# Nanobody variants against an ArsR/SmtB family regulator

The target is a metalloregulator ArsR/SmtB family transcription factor from Actinomycetota.

Target sequence: MSTSSTALADEGEVGHTTDADPDIAEATVRLFGDPLRAKIVRLLADEQMCTCHLVEETGARQSTISHHLRILRESGFVAAEPHGRYTYYRLRPEALNTLIAAIAGMAVQAQRAQTLRRPCT

Starting nanobody, numbered sequentially along the chain: EVQLLESGGGEVQPGGSLRLSCAASGFTFSNANMSWYRQAPGKQREWVSHIVYNGFTTYAESVKGRFTISRDNAKNTLYLQMSSLRAEDTAVYYCARPSLSVSGGLLVYGVDVWGQGTLVTVKP

Structure prediction before any mutation:
């Protein structure tokens, strides 16, 4: 009876697939490929920021910044942390390292494939 | 069934050391990335450290230089060596298997398996 796995939100969907799952690659591009969201991620890689800092650095409206932060938080790649009366956002290295591992797996597959070639007919 | 079982918690003086272990079963441990989390009384569970299947490691800033995550794939065991312990390290420590999935077309990071936890108490 594990009843208390709350903040850890295993909201992630089933992800146990065989190698070369194209959904991970496409989903990565969709998460990080939006120009404004990508800029937010780059800014958060340098330091933790509140929404007002992100508005200032990007020139975007607060509601637009809040929308992208919600997507990033729900993806598990950004965490929100209170500091005084402000909420700061930070990039989560544990999430990034998990993505690095998925990409490294594909690199290993590609290395094995260097001597494999299916004949054309 | 996938299971993670932590051990090695206990009481220790400030400046002391402990080694936590996490026995893994029900999956190919050598292919998995693994993490440690902790939860202090009245606080949210927080990430402590992560080890990739190839041995690459990362740490929360609060534990960097004091904690070392490691793995023994032959024994299906994850470790956390804790040293220079402080009162603020008092928490229940959890072994975790993180995962990537896709929800609504977007990449989602989460934890798909948690251990039961082991209590570490650093006396004031």
């Amino acid at each position: 009876m594990s009843t208390s796995s709350t903040a850890l939100a295993d909201e992630g969907e089933v992800g146990h697939t065989t190698d070369a799952d194209p959904d991970i690659a496409e989903a990565t591009v969709r998460l990080f490929g939006d120009p404004l969201r990508a800029k937010i991620v780059r800014l958060l890689a340098d330091e933790q920021m509140c929404t007002c800092h992100l508005v200032e650095e990007t020139g975007a409206r607060q509601s637009t910044i809040s929308h992208h932060l919600r997507i990033l938080r729900e993806s598990g790649f950004v965490a929100a942390e209170p500091h005084g009366r402000y909420t700061y956002y930070r990039l989560r290295p544990e999430a990034l390292n998990t993505l690095i591992a998925a990409i490294a797996g594909m690199a290993v597959q590609a290395q094995r494939a260097q001597t494999l070639r299916r004949p054309c007919t | 069934e996938v299971q993670l079982l932590e051990s090695g918690g206990g009481e220790v003086q400030p400046g002391g050391s402990l080694r936590l272990s996490c026995a893994a079963s029900g999956f190919t441990f050598s292919n998995a990335n693994m993490s440690w989390y902790r939860q202090a009384p009245g606080k949210q569970r927080e990430w402590v450290s992560h080890i990739v299947y190839n041995g690459f490691t990362t740490y929360a800033e609060s534990v960097k230089g004091r904690f070392t995550i490691s793995r023994d794939n032959a024994k299906n065991t994850l470790y956390l060596q804790m040293s220079s312990l402080r009162a603020e390290d008092t928490a229940v420590y959890y072994c975790a298997r993180p995962s990537l999935s896709v929800s609504g077309g977007l990449l989602v990071y989460g934890v798909d398996v948690w251990g039961q936890g082991t209590l570490v108490t650093v006396k004031p």

Every structure here, and every verdict on whether a substitution helps, harms or leaves binding alone, is computed rather than measured.

## Trial 1: L107F

Q: The binder's L107, in CDR3, nestles among target residues I24, A27, T28, L31, F77 and L99. What does phenylalanine do there?

A: It is predicted to weaken binding, so the starting design remains the current lead. The variant cannot be placed reliably on the target. Both side chains are hydrophobic, which suggests that the larger, rigid ring is a poor match for the pocket's shape.

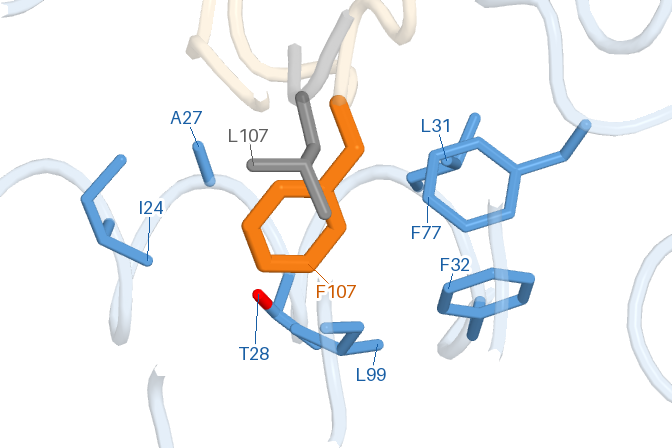
L107F laid onto the earlier pose, with the old side chain gray, the new one orange, and target residues including I24, L31, F77 and L99 blue. Each close-up shows one of several predicted models, with close polar atoms joined by dashes; the discussion ignores those that don't recur across predictions.

## Trial 2: N31R

Q: N31, in the binder's CDR1, has no lasting contact with the target. What happens when it becomes arginine?

A: N31R is expected to enhance affinity and joins the current lead. The pose shifts, but arginine finds no steady partner either, so direct contacts do not explain the gain.

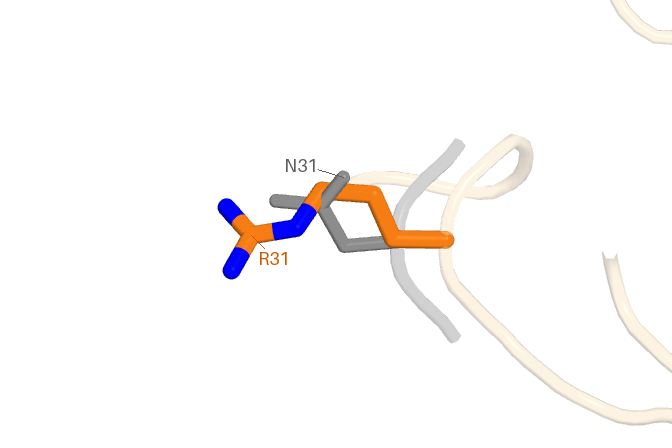
N31R, with no target residue near enough to draw.

## Trial 3: H50T

Q: In the current lead, H50 of CDR2 rests against the target's E94. How does the smaller threonine compare?

A: Predicted binding is about the same, and H50 stays. The nanobody moves, and threonine only grazes E94, suggesting that the histidine's contact contributes little.

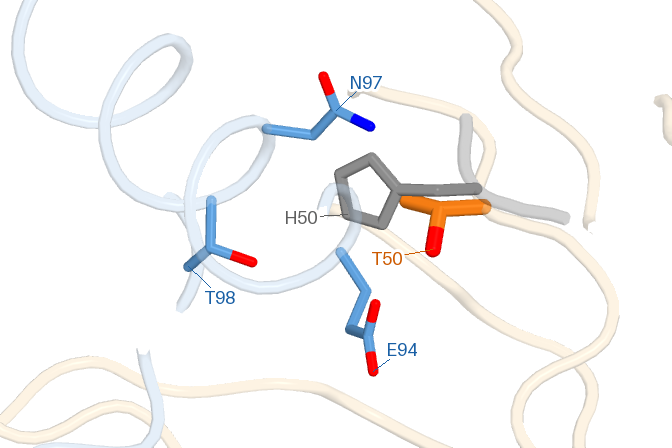
H50T with target residues E94, N97 and T98.

## Trial 4: V113W

Q: The binder's V113 lies in CDR3 but makes no consistent target contact. What follows from putting tryptophan there?

A: Expected affinity is essentially unchanged, so the substitution is not kept. Although the pose shifts, tryptophan does not engage the target either. The position probably tolerates bulk because it lies outside the interface.

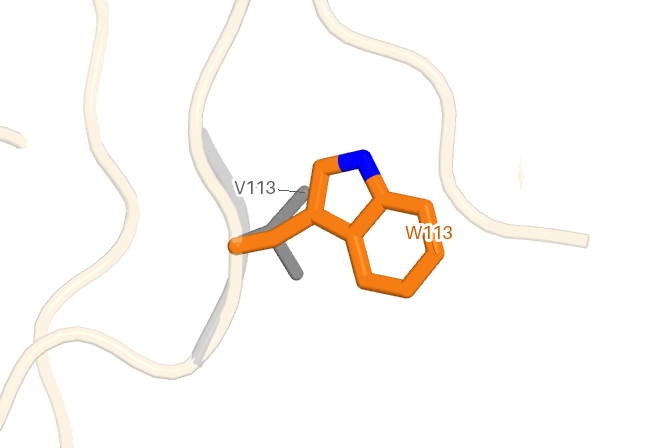
V113W, with the old binder laid onto the new pose and no target residue close enough to show.

## Trial 5: V102L

Q: V102, in the binder's CDR3, sits against A27 on a target helix. What is the effect of leucine, one carbon larger?

A: The variant is a poorer predicted binder, and valine stays. No dependable pose emerges to show the new contacts. Alanine lets a partner come close to the helix, so a longer side chain may push the loop away.

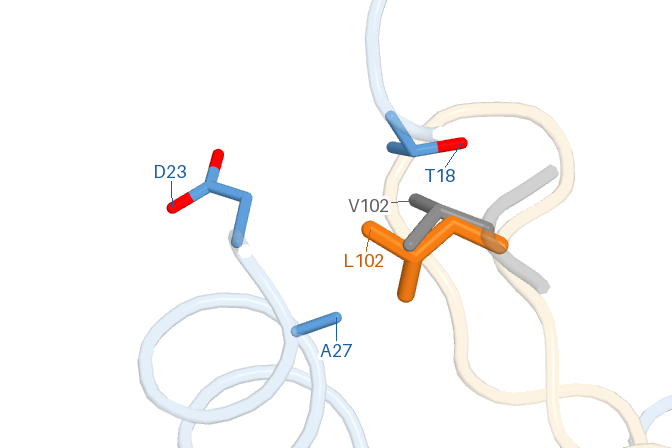
V102L laid onto the earlier pose, with target residues T18, D23 and A27.

## Trial 6: L100Y

Q: The binder's L100, also in CDR3, leans on the target's T98 and L99. How does tyrosine fare in its place?

A: L100Y is predicted to diminish binding sharply and is dropped. Its placement is too uncertain to assign contacts. A plausible reason is that a broad ring with a polar hydroxyl fits badly where leucine meets nonpolar atoms on the helix.

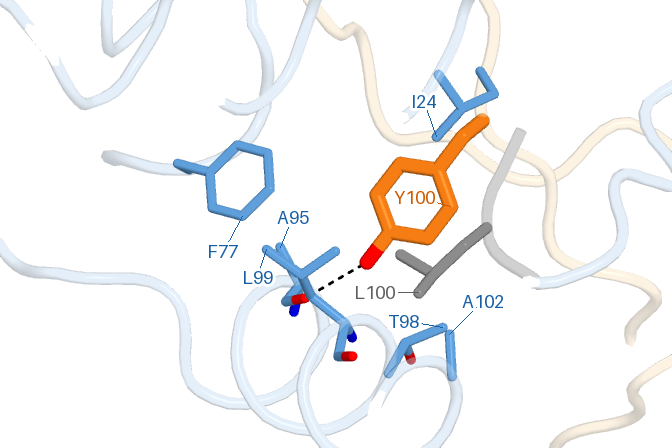
L100Y among target residues including I24, F77, T98 and L99.

## Trial 7: P98Y and V111F

Q: In the binder's CDR3, P98 just brushes the target's T98, while V111 has no regular contact. What if they become tyrosine and phenylalanine, respectively?

A: The pair greatly underperforms in silico, and neither is kept. There is no trustworthy model of the complex. Losing proline's backbone constraint or adding bulky rings could reshape CDR3, but this trial cannot separate the two substitutions.

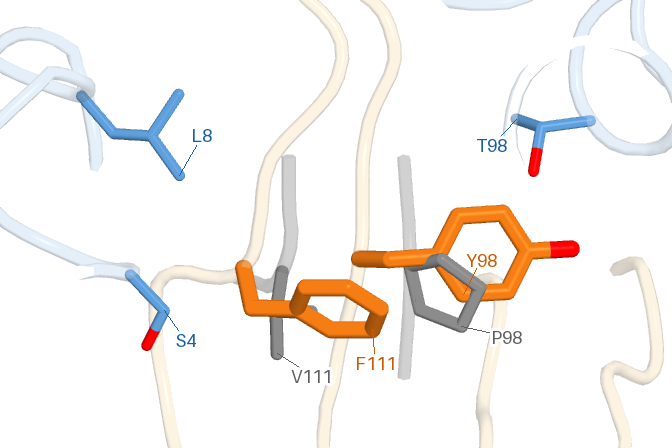
P98Y and V111F with target residues S4, L8 and T98.

## Trial 8: L107Y

Q: The binder's L107 still occupies the pocket formed by the target's I24, A27, T28, L31, F77 and L99. How does tyrosine compare?

A: It is expected to reduce affinity by a wide margin, so leucine remains. The variant has no reliable pose. Tyrosine likely shares phenylalanine's shape problem, and burying its hydroxyl in a mostly nonpolar pocket could add a further cost.

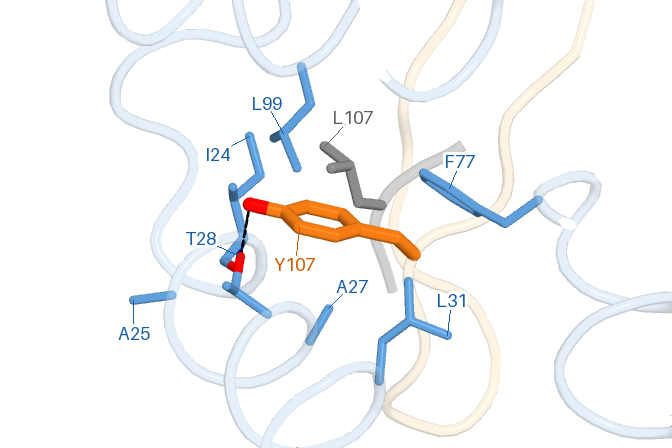
L107Y with target residues including I24, A27, L31, F77 and L99.

## Trial 9: H50A

Q: What happens if the binder's H50, which contacts the target's E94, is trimmed to alanine?

A: Predicted binding holds roughly level, and the current lead keeps histidine. Alanine makes no steady contact, and the shifted pose brings the binder's R31 near the target's R112, another positive charge. Together with H50T, this suggests that the histidine side chain is dispensable.

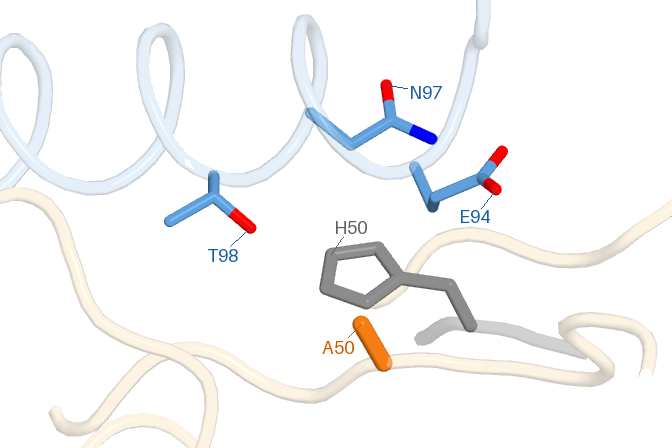
H50A with target residues E94, N97 and T98.

## Trial 10: V52L

Q: V52, in the binder's CDR2, touches A101 on a target helix. What does leucine do here?

A: V52L is predicted to strengthen binding and joins N31R in the current lead. Leucine meets the same A101 in an adjusted pose. Its longer reach may let CDR2 settle more comfortably against the helix, though no new partner accounts for the gain.

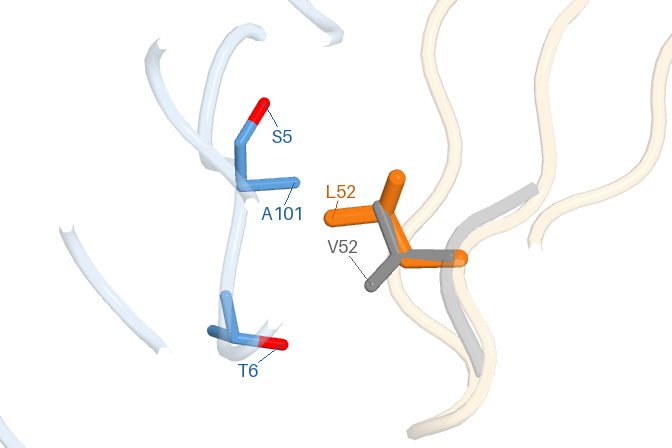
V52L, with the old binder laid onto the new pose, beside target residues S5, T6 and A101.

## Trial 11: F56Q and R97N

Q: The binder's F56, in CDR2, has no stable target contact, while its R97, in CDR3, lies against the target's H16. What comes of glutamine at 56 and asparagine at 97?

A: Together they are predicted to diminish binding, and both are set aside. In the shifted pose, the binder's Q56 has no steady partner, its N97 hydrogen bonds to the target's H16, and its G105 backbone gains a hydrogen bond to the target's R30. These contacts do not explain the loss, but new hydrogen bonds need not help, since polar groups give up bonds to water to form them.

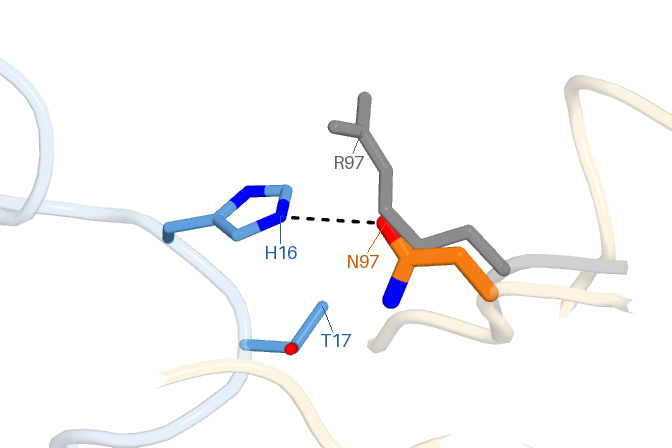
R97N with target residues H16 and T17.

## Trial 12: L107F

Q: With N31R and V52L in place, the binder's L107 still contacts the target's I24, A27, T28, L31, F77 and L99. How does phenylalanine fare in this background?

A: The variant is a far poorer predicted binder than the current lead and is discarded. Once again, its pose is unresolved. The likely mismatch between ring and pocket seems to persist despite the substitutions elsewhere.

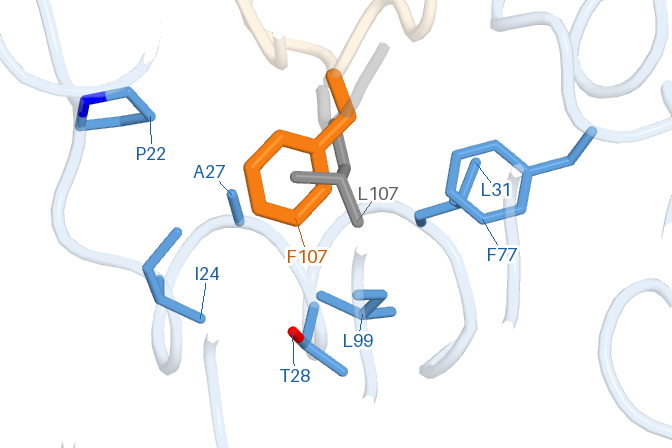
L107F among target residues including I24, T28, L31, F77 and L99.

## Trial 13: L107M

Q: Methionine is flexible, nonpolar and close to leucine in size. What happens when it replaces the binder's L107 in that same pocket?

A: L107M is predicted to weaken binding severely, so leucine stays. The model cannot settle on a placement. Since methionine has no ring, aromatic bulk is not the whole story: the pocket appears to favor leucine's compact, branched shape.

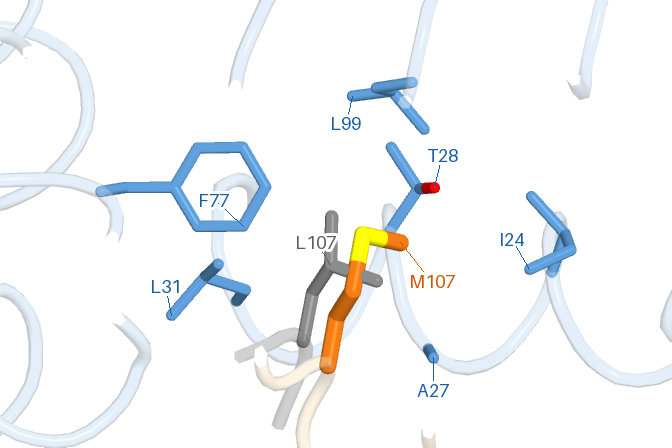
L107M with target residues I24, A27, T28, L31, F77 and L99.

## Trial 14: F56N and T58S

Q: In the binder's CDR2, F56 lacks a steady partner, while T58 both touches and hydrogen bonds to the target's N97. What if they become asparagine and serine, respectively?

A: The pair is predicted to boost binding, and both enter the current lead. The binder's N56 makes no lasting contact, and its S58 only skims the target's N97. As the pose shifts, the binder's L52 comes to rest against N97, and its H50 loses a hydrogen bond to the target's T98. Smaller side chains may let CDR2 seat more favorably, but neither substitution can be credited alone.

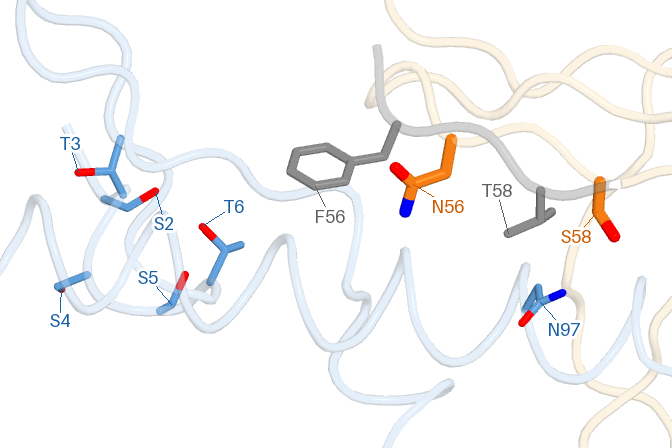
T58S and F56N with target residues S2 through T6 and N97.

## Trial 15: R31N and G105L

Q: The binder's R31 has no steady target contact, and its G105, in CDR3, lightly touches the target's A27 and R30. What results from restoring asparagine at 31 and placing leucine at 105?

A: The combination is expected to reduce affinity greatly, and the current lead stands. No convincing pose is found. The reversion undoes an earlier gain, and leucine may crowd the helix or disfavor a turn that glycine permits, but their shares of the loss are unknown.

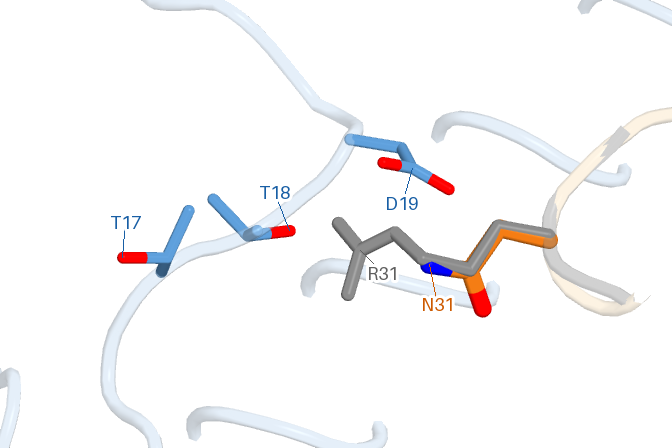
R31N laid onto the earlier pose, with target residues T17, T18 and D19.

## The resulting design

The best design overall comes from trial 14 and carries N31R, V52L, F56N and T58S. It is a far better predicted binder than the start, with an interface modelled at moderate confidence.

Final sequence: EVQLLESGGGEVQPGGSLRLSCAASGFTFSRANMSWYRQAPGKQREWVSHILYNGNTSYAESVKGRFTISRDNAKNTLYLQMSSLRAEDTAVYYCARPSLSVSGGLLVYGVDVWGQGTLVTVKP

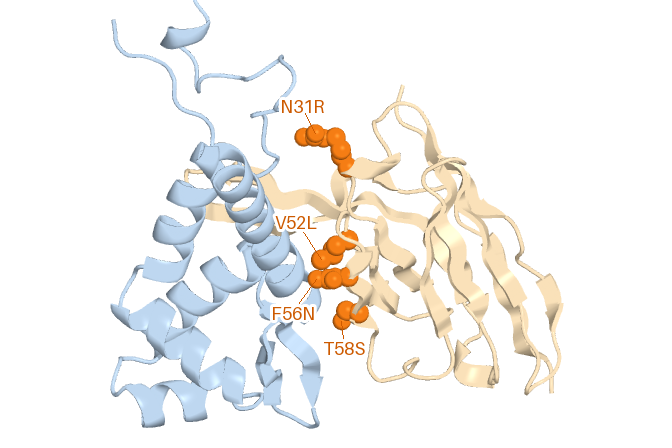
The whole final complex, with the target pale blue, the binder pale orange, and side chains that differ from the start as orange spheres.

## What this target wants from a binder

The predictions favor a CDR3 that presents compact, branched hydrophobic side chains to the target's helices. The clearest preference is leucine at binder position 107, in the pocket of target residues I24, A27, T28, L31, F77 and L99. Leucine is also favored at 100, against the target's T98 and L99, and valine at 102, against its D23 and A27. The binder's Y109 spans the target's F77, R92, E94, A95 and T98 and forms a backbone hydrogen bond with S75, though no trial tests it.

In CDR2, the predictions favor leucine at 52, near the target's N97 and A101, with asparagine at 56 and serine at 58 taken as a pair. The binder's Y53, also untested, hydrogen bonds to the target backbone at A101 and G105. Arginine is preferred at binder position 31 without an evident contact, while 50 tolerates smaller residues and 113 accepts tryptophan.

The substitutions to avoid, by these predictions, are aromatics or methionine at binder position 107, tyrosine at 100 and leucine at 102. P98Y with V111F, F56Q with R97N, and R31N with G105L are disfavored as pairs. Where CDR3 meets this target, matching shape appears to matter more than adding hydrophobic bulk.